# Side-chain replacements in a minibinder against a Faecalibacterium DUF3846 protein

The target is a DUF3846 domain-containing protein from Faecalibacterium.

Target sequence: MDRYMIVIPAKNRAFNMKCDDGDSMKLETLQKLVGGPIEPVPALLSAEWAREKNVDGILLLVNEEGLMNERPLTNQRASEMTAAELVGPAVVAAKRGDELIGFAKPVVETICAEWL

Starting binder sequence: MKKKLSEEEIEKFVEKYADKIRSHKDFEYFTDIELYYLIDSQINQGVPSNKEPLLEIEEFKKFIEENQ

Backbone model:
């Protein structure tokens, strides 16, 4: 079963990516997308939603050093999803135990419709 | 009809047309890396967009048609 992560650019329309490493994405791919070392930030989601989708939570992955970049751009959508100030591109992933995994396609569609 | 493209083919298209793609308001702030992964997702991974604004760009439509 294919799994997907969602890329939320700072200012442009979000798009989906199929996971390239089983249920997950290679670290190299994630680092290229966010532009540096990965920092996971928990999204503001109800525990009921997480249990219904069989995940421990939703994380937004951002550049750990994003505020040190030459021209940090506020990511309004990612910031609203986490109640934190996030800059640069963000990648949306599921947390399952100690793993970062993608979402099944219907879950991706739900996230996009409700938040993006 | 779908044909997978090499990394080099997508990189070449982005190198040649990124400025034209970014002239459209829906793509104005995409980096070359974001354009690469956006295009790879649509062509190689079969990941449908909720909207298809990239298909409104003539150069991208031709790229898709030439690589069917």
């Amino acid at each position: 079963m294919d799994r997907y992560m969602i890329v939320i650019p700072a200012k442009n329309r979000a798009f989906n990516m199929k996971c390239d490493d089983g249920d997950s994405m290679k670290l190299e791919t994630l680092q290229k997308l966010v532009g540096g070392p990965i920092e996971p930030v928990p999204a503001l989601l109800s525990a009921e939603w997480a249990r219904e989708k069989n995940v421990d939570g939703i994380l937004l992955l951002v550049n750990e050093e994003g505020l040190m970049n030459e021209r940090p751009l506020t990511n309004q959508r990612a910031s609203e999803m986490t109640a934190a100030e996030l800059v640069g591109p963000a990648v949306v992933a599921a947390k399952r135990g100690d793993e970062l995994i993608g979402f099944a396609k219907p879950v991706v569609e739900t996230i996009c419709a409700e938040w993006l | 009809m779908k044909k997978k493209l090499s990394e080099e083919e997508i990189e070449k298209f982005v190198e040649k047309y990124a400025d034209k793609i970014r002239s459209h308001k829906d793509f104005e702030y995409f980096t070359d890396i974001e354009l690469y992964y956006l295009i790879d997702s649509q062509i190689n991974q079969g990941v449908p967009s909720n909207k298809e604004p990239l298909l409104e760009i003539e150069e991208f439509k031709k790229f898709i048609e030439e690589n069917q």

All structures and binding outcomes described here are computed predictions, and none comes from an experiment.

## Trial 1: F27->D and I33->L

The starting binder is the first template, meaning the best design so far. Its loop residue F27 grazes target N12, and I33, in helix 2, grazes target K32. Together, F27->D and I33->L appear to impair predicted binding severely, and the template is retained. The variant cannot be placed reliably on the target. Such light contacts hardly explain the loss, which may instead reflect a disturbed binder fold.

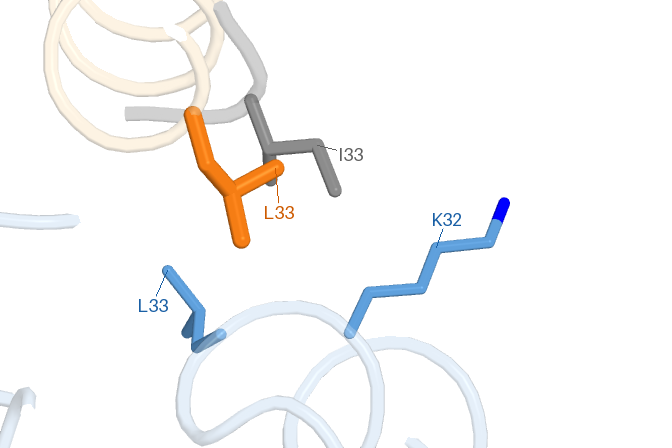
I33->L beside target K32 and L33, with the old side chain gray, the new one orange and target residues blue. Here and below, any dashes link polar atoms that lie close in one sampled model; some don't hold up in repeat predictions, and the text doesn't count them.

## Trial 2: Q45->S

Binder Q45, in helix 2, rests against target K18. Should Q45->S be adopted, the target is expected to be held about equally tightly, so the template stands. Serine scarcely reaches K18, while binder E52 gains a salt bridge to target R13. Either the glutamine contact matters little or the new bridge offsets its loss.

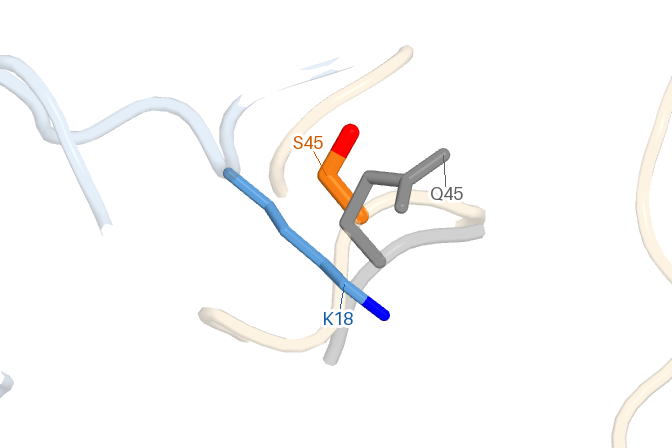
Q45->S beside target K18.

## Trial 3: F27->V and Y37->I

Binder F27 only brushes target N12, whereas Y37, in helix 2, lies against target F15, M17, T29 and L33. In this binder, F27->V with Y37->I greatly reduces predicted binding, and neither is kept. No dependable complex emerges. Isoleucine may cover this largely nonpolar patch less well than a ring, although position 27 could also be responsible.

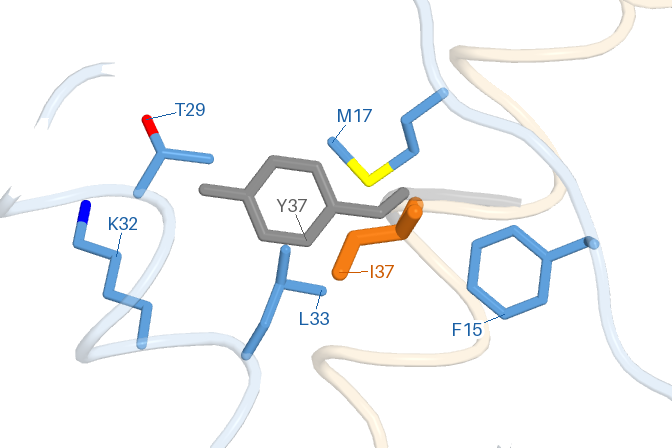
Y37->I, overlaid on the template's pose, with target F15, M17, T29, K32 and L33.

## Trial 4: F30->V and E34->K

Binder loop residue F30 contacts target P9, N12 and F15, and E34, in helix 2, also meets P9. With F30->V and E34->K, the design is likely a far poorer binder than the template and is discarded. Its position on the target is unresolved. Lost nonpolar bulk and reversed charge are both plausible causes, which this trial cannot separate.

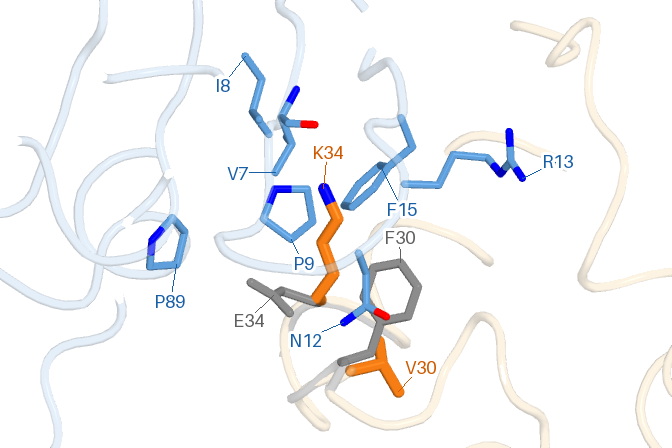
F30->V and E34->K, overlaid on the template's pose, near target P9, N12, F15 and P89.

## Trial 5: E34->I and L38->Y

On binder helix 2, E34 contacts target P9 and L38 contacts target F15. E34->I with L38->Y appears to impair modelled binding greatly, leaving the template unchanged. No trustworthy arrangement is obtained. Tyrosine might crowd F15, or the branched, uncharged isoleucine might substitute poorly for glutamate.

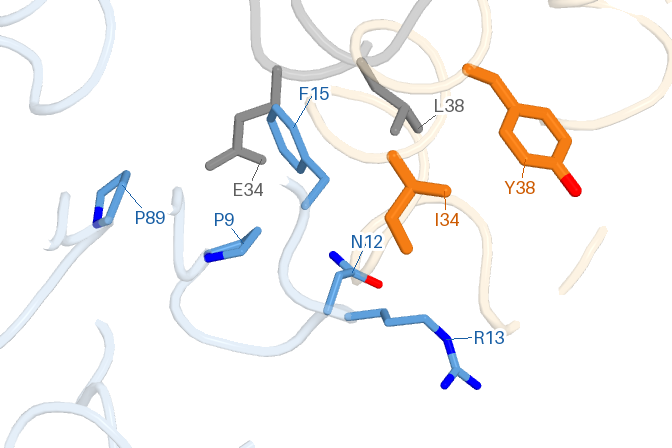
L38->Y and E34->I, overlaid on the template's pose, near target P9, F15 and P89.

## Trial 6: Y37->E

Binder Y37, which spans target F15, M17, T29 and L33, is now replaced alone. Should Y37->E be adopted, the target is predicted to be held far more weakly, so tyrosine stays. The variant has no reliable binding geometry. Glutamate removes the aromatic surface and brings a charge to a mostly hydrophobic patch, where shedding its water is probably costly.

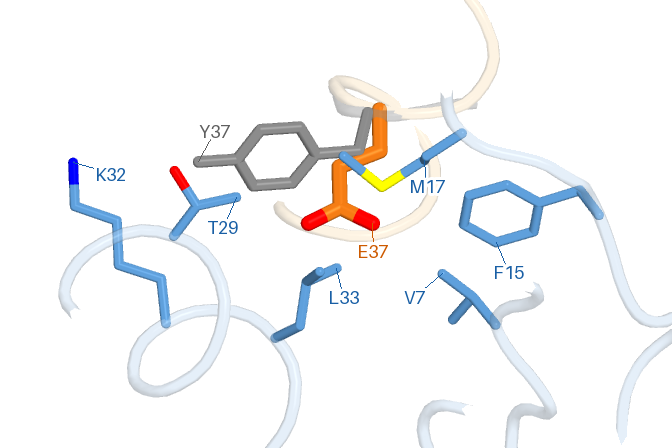
Y37->E, overlaid on the template's pose, near target F15, M17, T29 and L33.

## Trial 7: Y37->T

The same tyrosine, covering the same target patch, becomes a small, neutral residue. In this binder, Y37->T reduces predicted binding and is not retained. The complex is again uncertain, though the loss is milder than with glutamate. This suggests that removing the ring is harmful in itself and that negative charge adds to the penalty.

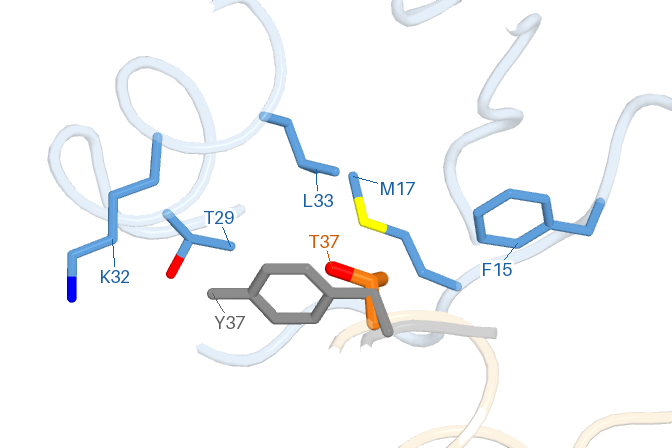
Y37->T with target F15, M17, T29, K32 and L33.

## Trial 8: K51->Y

Binder K51 lies in a loop and makes only glancing contact with target R13. With K51->Y, the design is likely a better binder than the template, which it now replaces. The tyrosine settles against R13. Elsewhere, binder K25 gains a backbone hydrogen bond to target N12, and binder Y29 gains contact with target N12 and L73. A ring probably suits arginine's flat, positive group better than another positive side chain does.

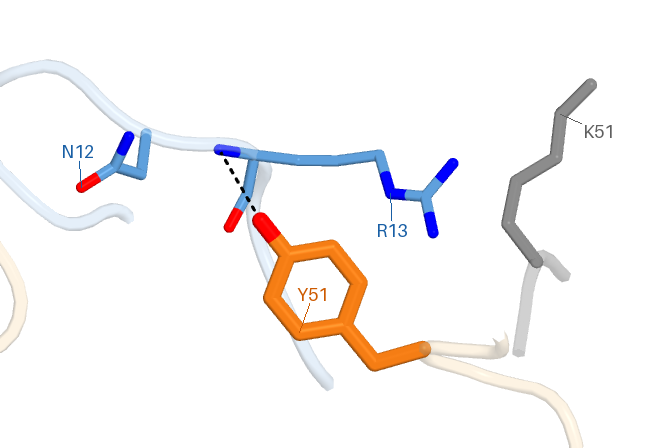
K51->Y with target N12 and R13, the old binder overlaid on the new pose.

## Trial 9: E28->P and E34->Q

In the new template, loop residue E28 skims target N12, and E34 sits against target P9, F15 and P89. E28->P with E34->Q appears to impair predicted binding, and both are dropped. Proline still skims N12, while glutamine only lightly meets target P9, F15, L33 and P89. Binder P53 gains contact with target R13, but binder K25, D26 and Y29 lose their backbone hydrogen bonds to N12. Proline may distort the loop, although the looser fit at position 34 could also contribute.

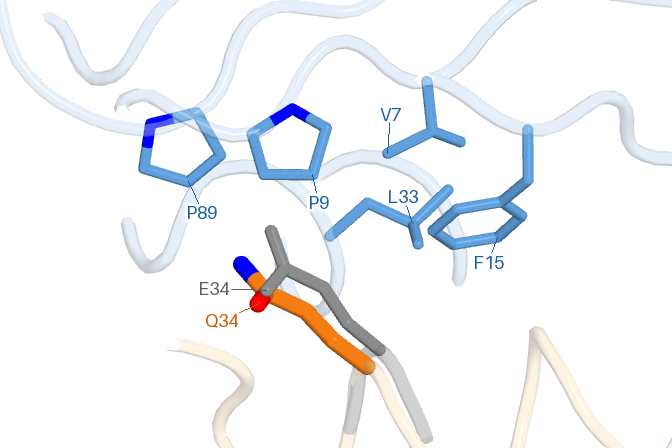
E34->Q with target V7, P9, F15, L33 and P89.

## Trial 10: F30->M and I33->A

Binder F30 contacts target P9, N12 and F15 and hydrogen-bonds to N12 through its backbone, while binder I33 now leans on target K32 and L33. In this binder, F30->M with I33->A boosts predicted binding, and both enter the template. Methionine preserves the contacts of phenylalanine, and alanine largely withdraws from K32 and L33. Target N12 loses its hydrogen bond to binder K25 and its packing with binder Y29. The contacts do not explain the gain, and neither replacement can be credited alone.

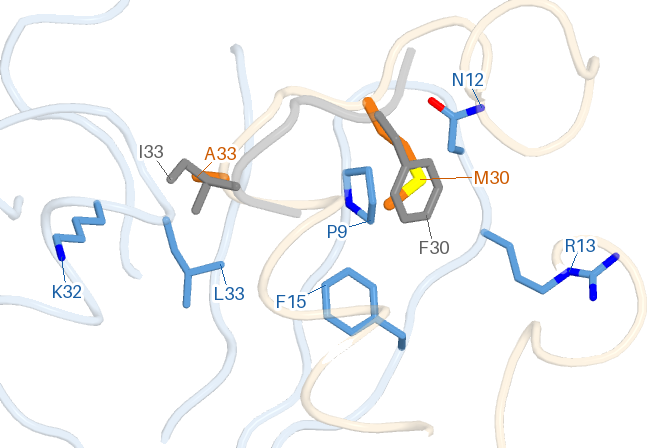
F30->M and I33->A with target P9, N12, F15, K32 and L33.

## Trial 11: E34->K

Binder E34, still lodged against target P9, F15 and P89, now has its charge reversed in isolation. With E34->K, the design is likely a much poorer binder than the template and is rejected. No credible complex is found. Lysine may be unwelcome near the target loop bearing K11 and R13, and it could by itself account for the loss in trial 4.

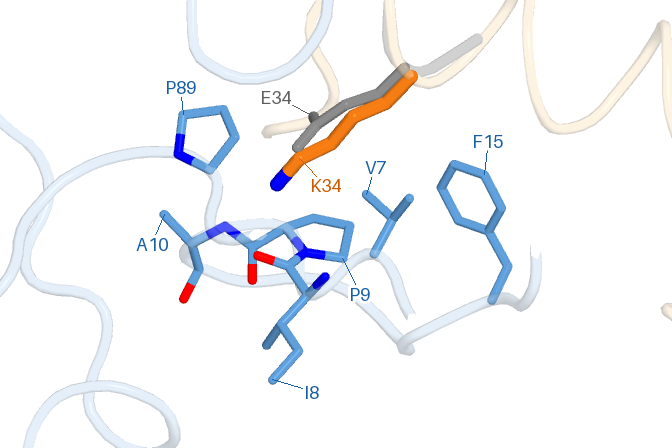
E34->K, overlaid on the template's pose, near target P9, F15 and P89.

## Trial 12: N50->E

Binder loop residue N50 lies against target R13 and hydrogen-bonds to it. N50->E appears to impair computed binding, so asparagine remains. Glutamate makes only a backbone hydrogen bond to R13, although binder Y51 renews its close contact with that arginine. No salt bridge forms, suggesting that an opposite charge here is poorly placed to repay the lost asparagine contacts.

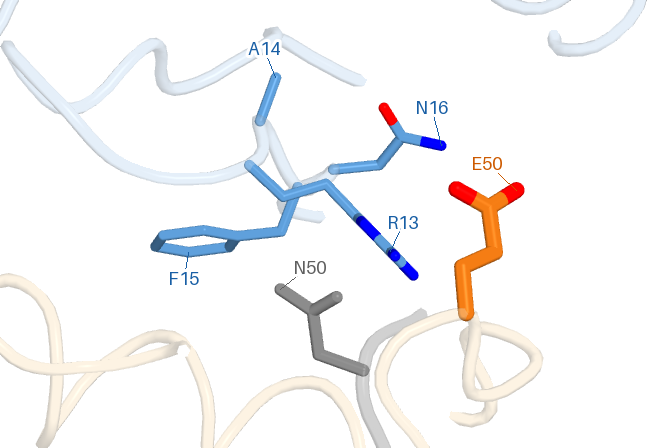
N50->E with target R13, A14, F15 and N16.

## Trial 13: E34->V and N50->W

Binder E34 adjoins target P9, F15 and P89, and binder N50 engages target R13. Should E34->V and N50->W be adopted, the target is expected to be held much more weakly, so the template stays. Valine keeps the same neighbors, but tryptophan hardly meets R13. Binder Y29 and M30 lose their backbone hydrogen bonds to target N12, and M30 leaves P9. These losses plausibly outweigh a new hydrogen bond from binder Q45 to the backbone of target K18 and closer contact between binder Y51 and R13. Either replacement could be responsible.

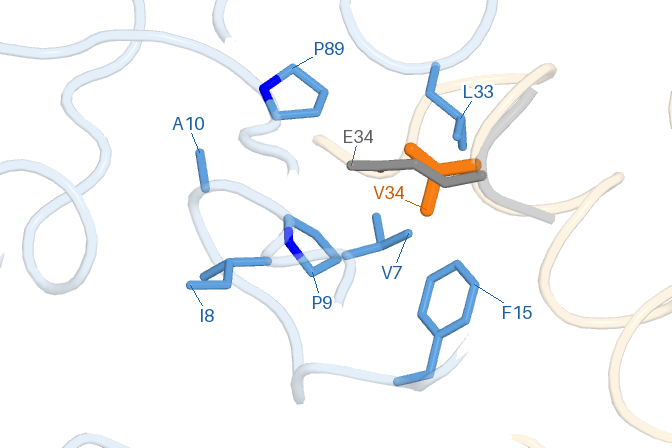
E34->V near target P9, F15, L33 and P89.

## Trial 14: P53->E

Binder P53, in helix 3, just reaches target R13. In this binder, P53->E boosts predicted binding and is carried forward. Glutamate forms a salt bridge with R13, while binder Y51 hydrogen-bonds to the R13 backbone and fits against target R13 and F15. Binder M30 loses contact with target P9, and binder Y37 with F15. Unlike position 50, this site seems to let a carboxylate pair with the arginine.

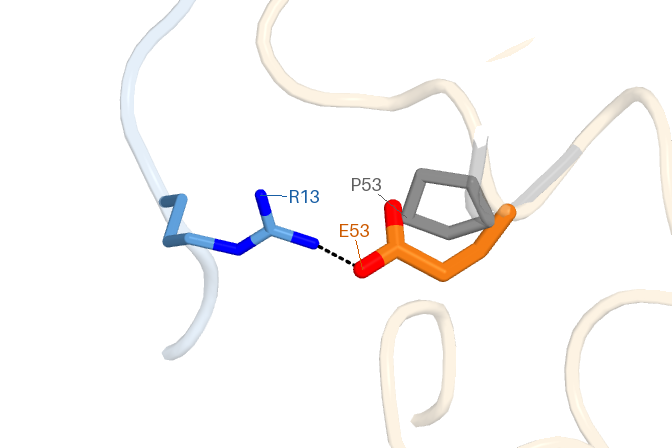
P53->E beside target R13.

## Trial 15: D26->I

Binder loop residue D26 makes a backbone hydrogen bond to target N12 and a salt bridge with target R13. With D26->I, predicted binding is on par with the template, which is kept. Isoleucine preserves the backbone bond but not the bridge, and binder Y29 loses its backbone bond to N12. This bridge seems dispensable, perhaps because binder E53 already pairs with R13.

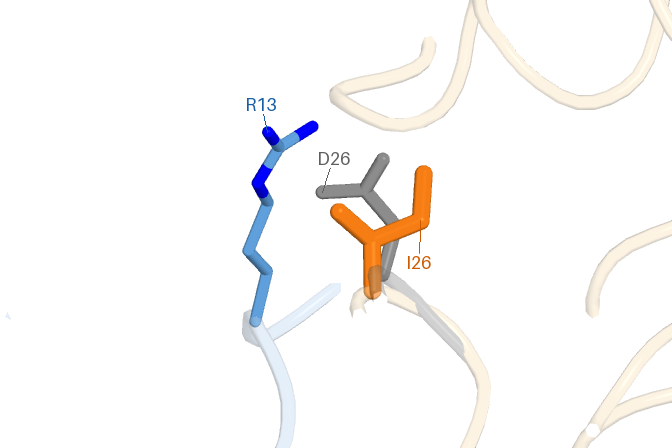
D26->I beside target R13.

## Trial 16: E34->L

Binder E34, in contact with target P9, F15 and P89, becomes a nonpolar residue of similar size. E34->L appears to impair predicted binding and is not adopted. Leucine contacts P9 and P89 but trades F15 for target L33, and binder D26 loses its salt bridge to target R13. Nonpolar contact alone seems insufficient. Glutamate's shape or charge may matter, although it has no evident charged partner.

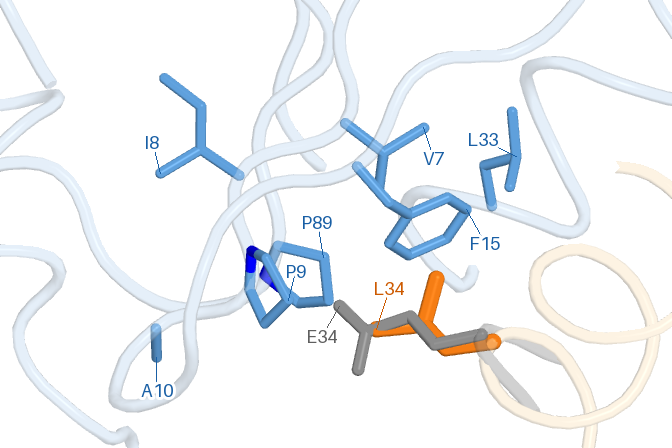
E34->L near target P9, F15, L33 and P89.

## The design with F30->M, I33->A, K51->Y and P53->E

The best design is the template established in trial 14, which is predicted to bind far better than the starting binder and has a confidently modelled interface.

Final binder sequence: MKKKLSEEEIEKFVEKYADKIRSHKDFEYMTDAELYYLIDSQINQGVPSNYEELLEIEEFKKFIEENQ

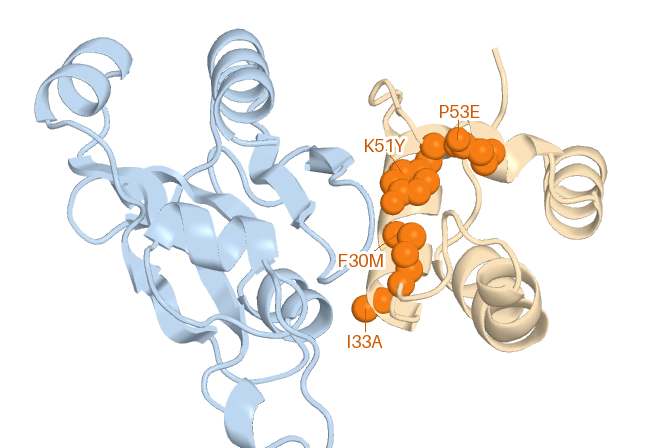
The final complex, with the target pale blue, the binder pale orange and side chains that differ from the start as orange spheres.

The predictions favor a binder that surrounds target R13 with an aromatic ring at position 51, glutamate at 53 and asparagine at 50. Binder D26, Y29 and M30 hold target N12 through backbone hydrogen bonds, so the shape of that loop probably matters. Methionine at 30 and alanine at 33 are favored as a pair.

On binder helix 2, the predictions favor tyrosine at 37, covering target M17, T29 and L33, and glutamate at 34, against target P9, F15 and P89. Binder L38 also meets F15 but is never tested alone. Serine at binder position 45 and isoleucine at 26 are tolerated.

The predictions disfavor a small or acidic residue at binder position 37, leucine and especially lysine at 34, and glutamate at 50. Replacing binder F27 or placing proline at 28 also warrants caution, although that evidence comes only from paired replacements.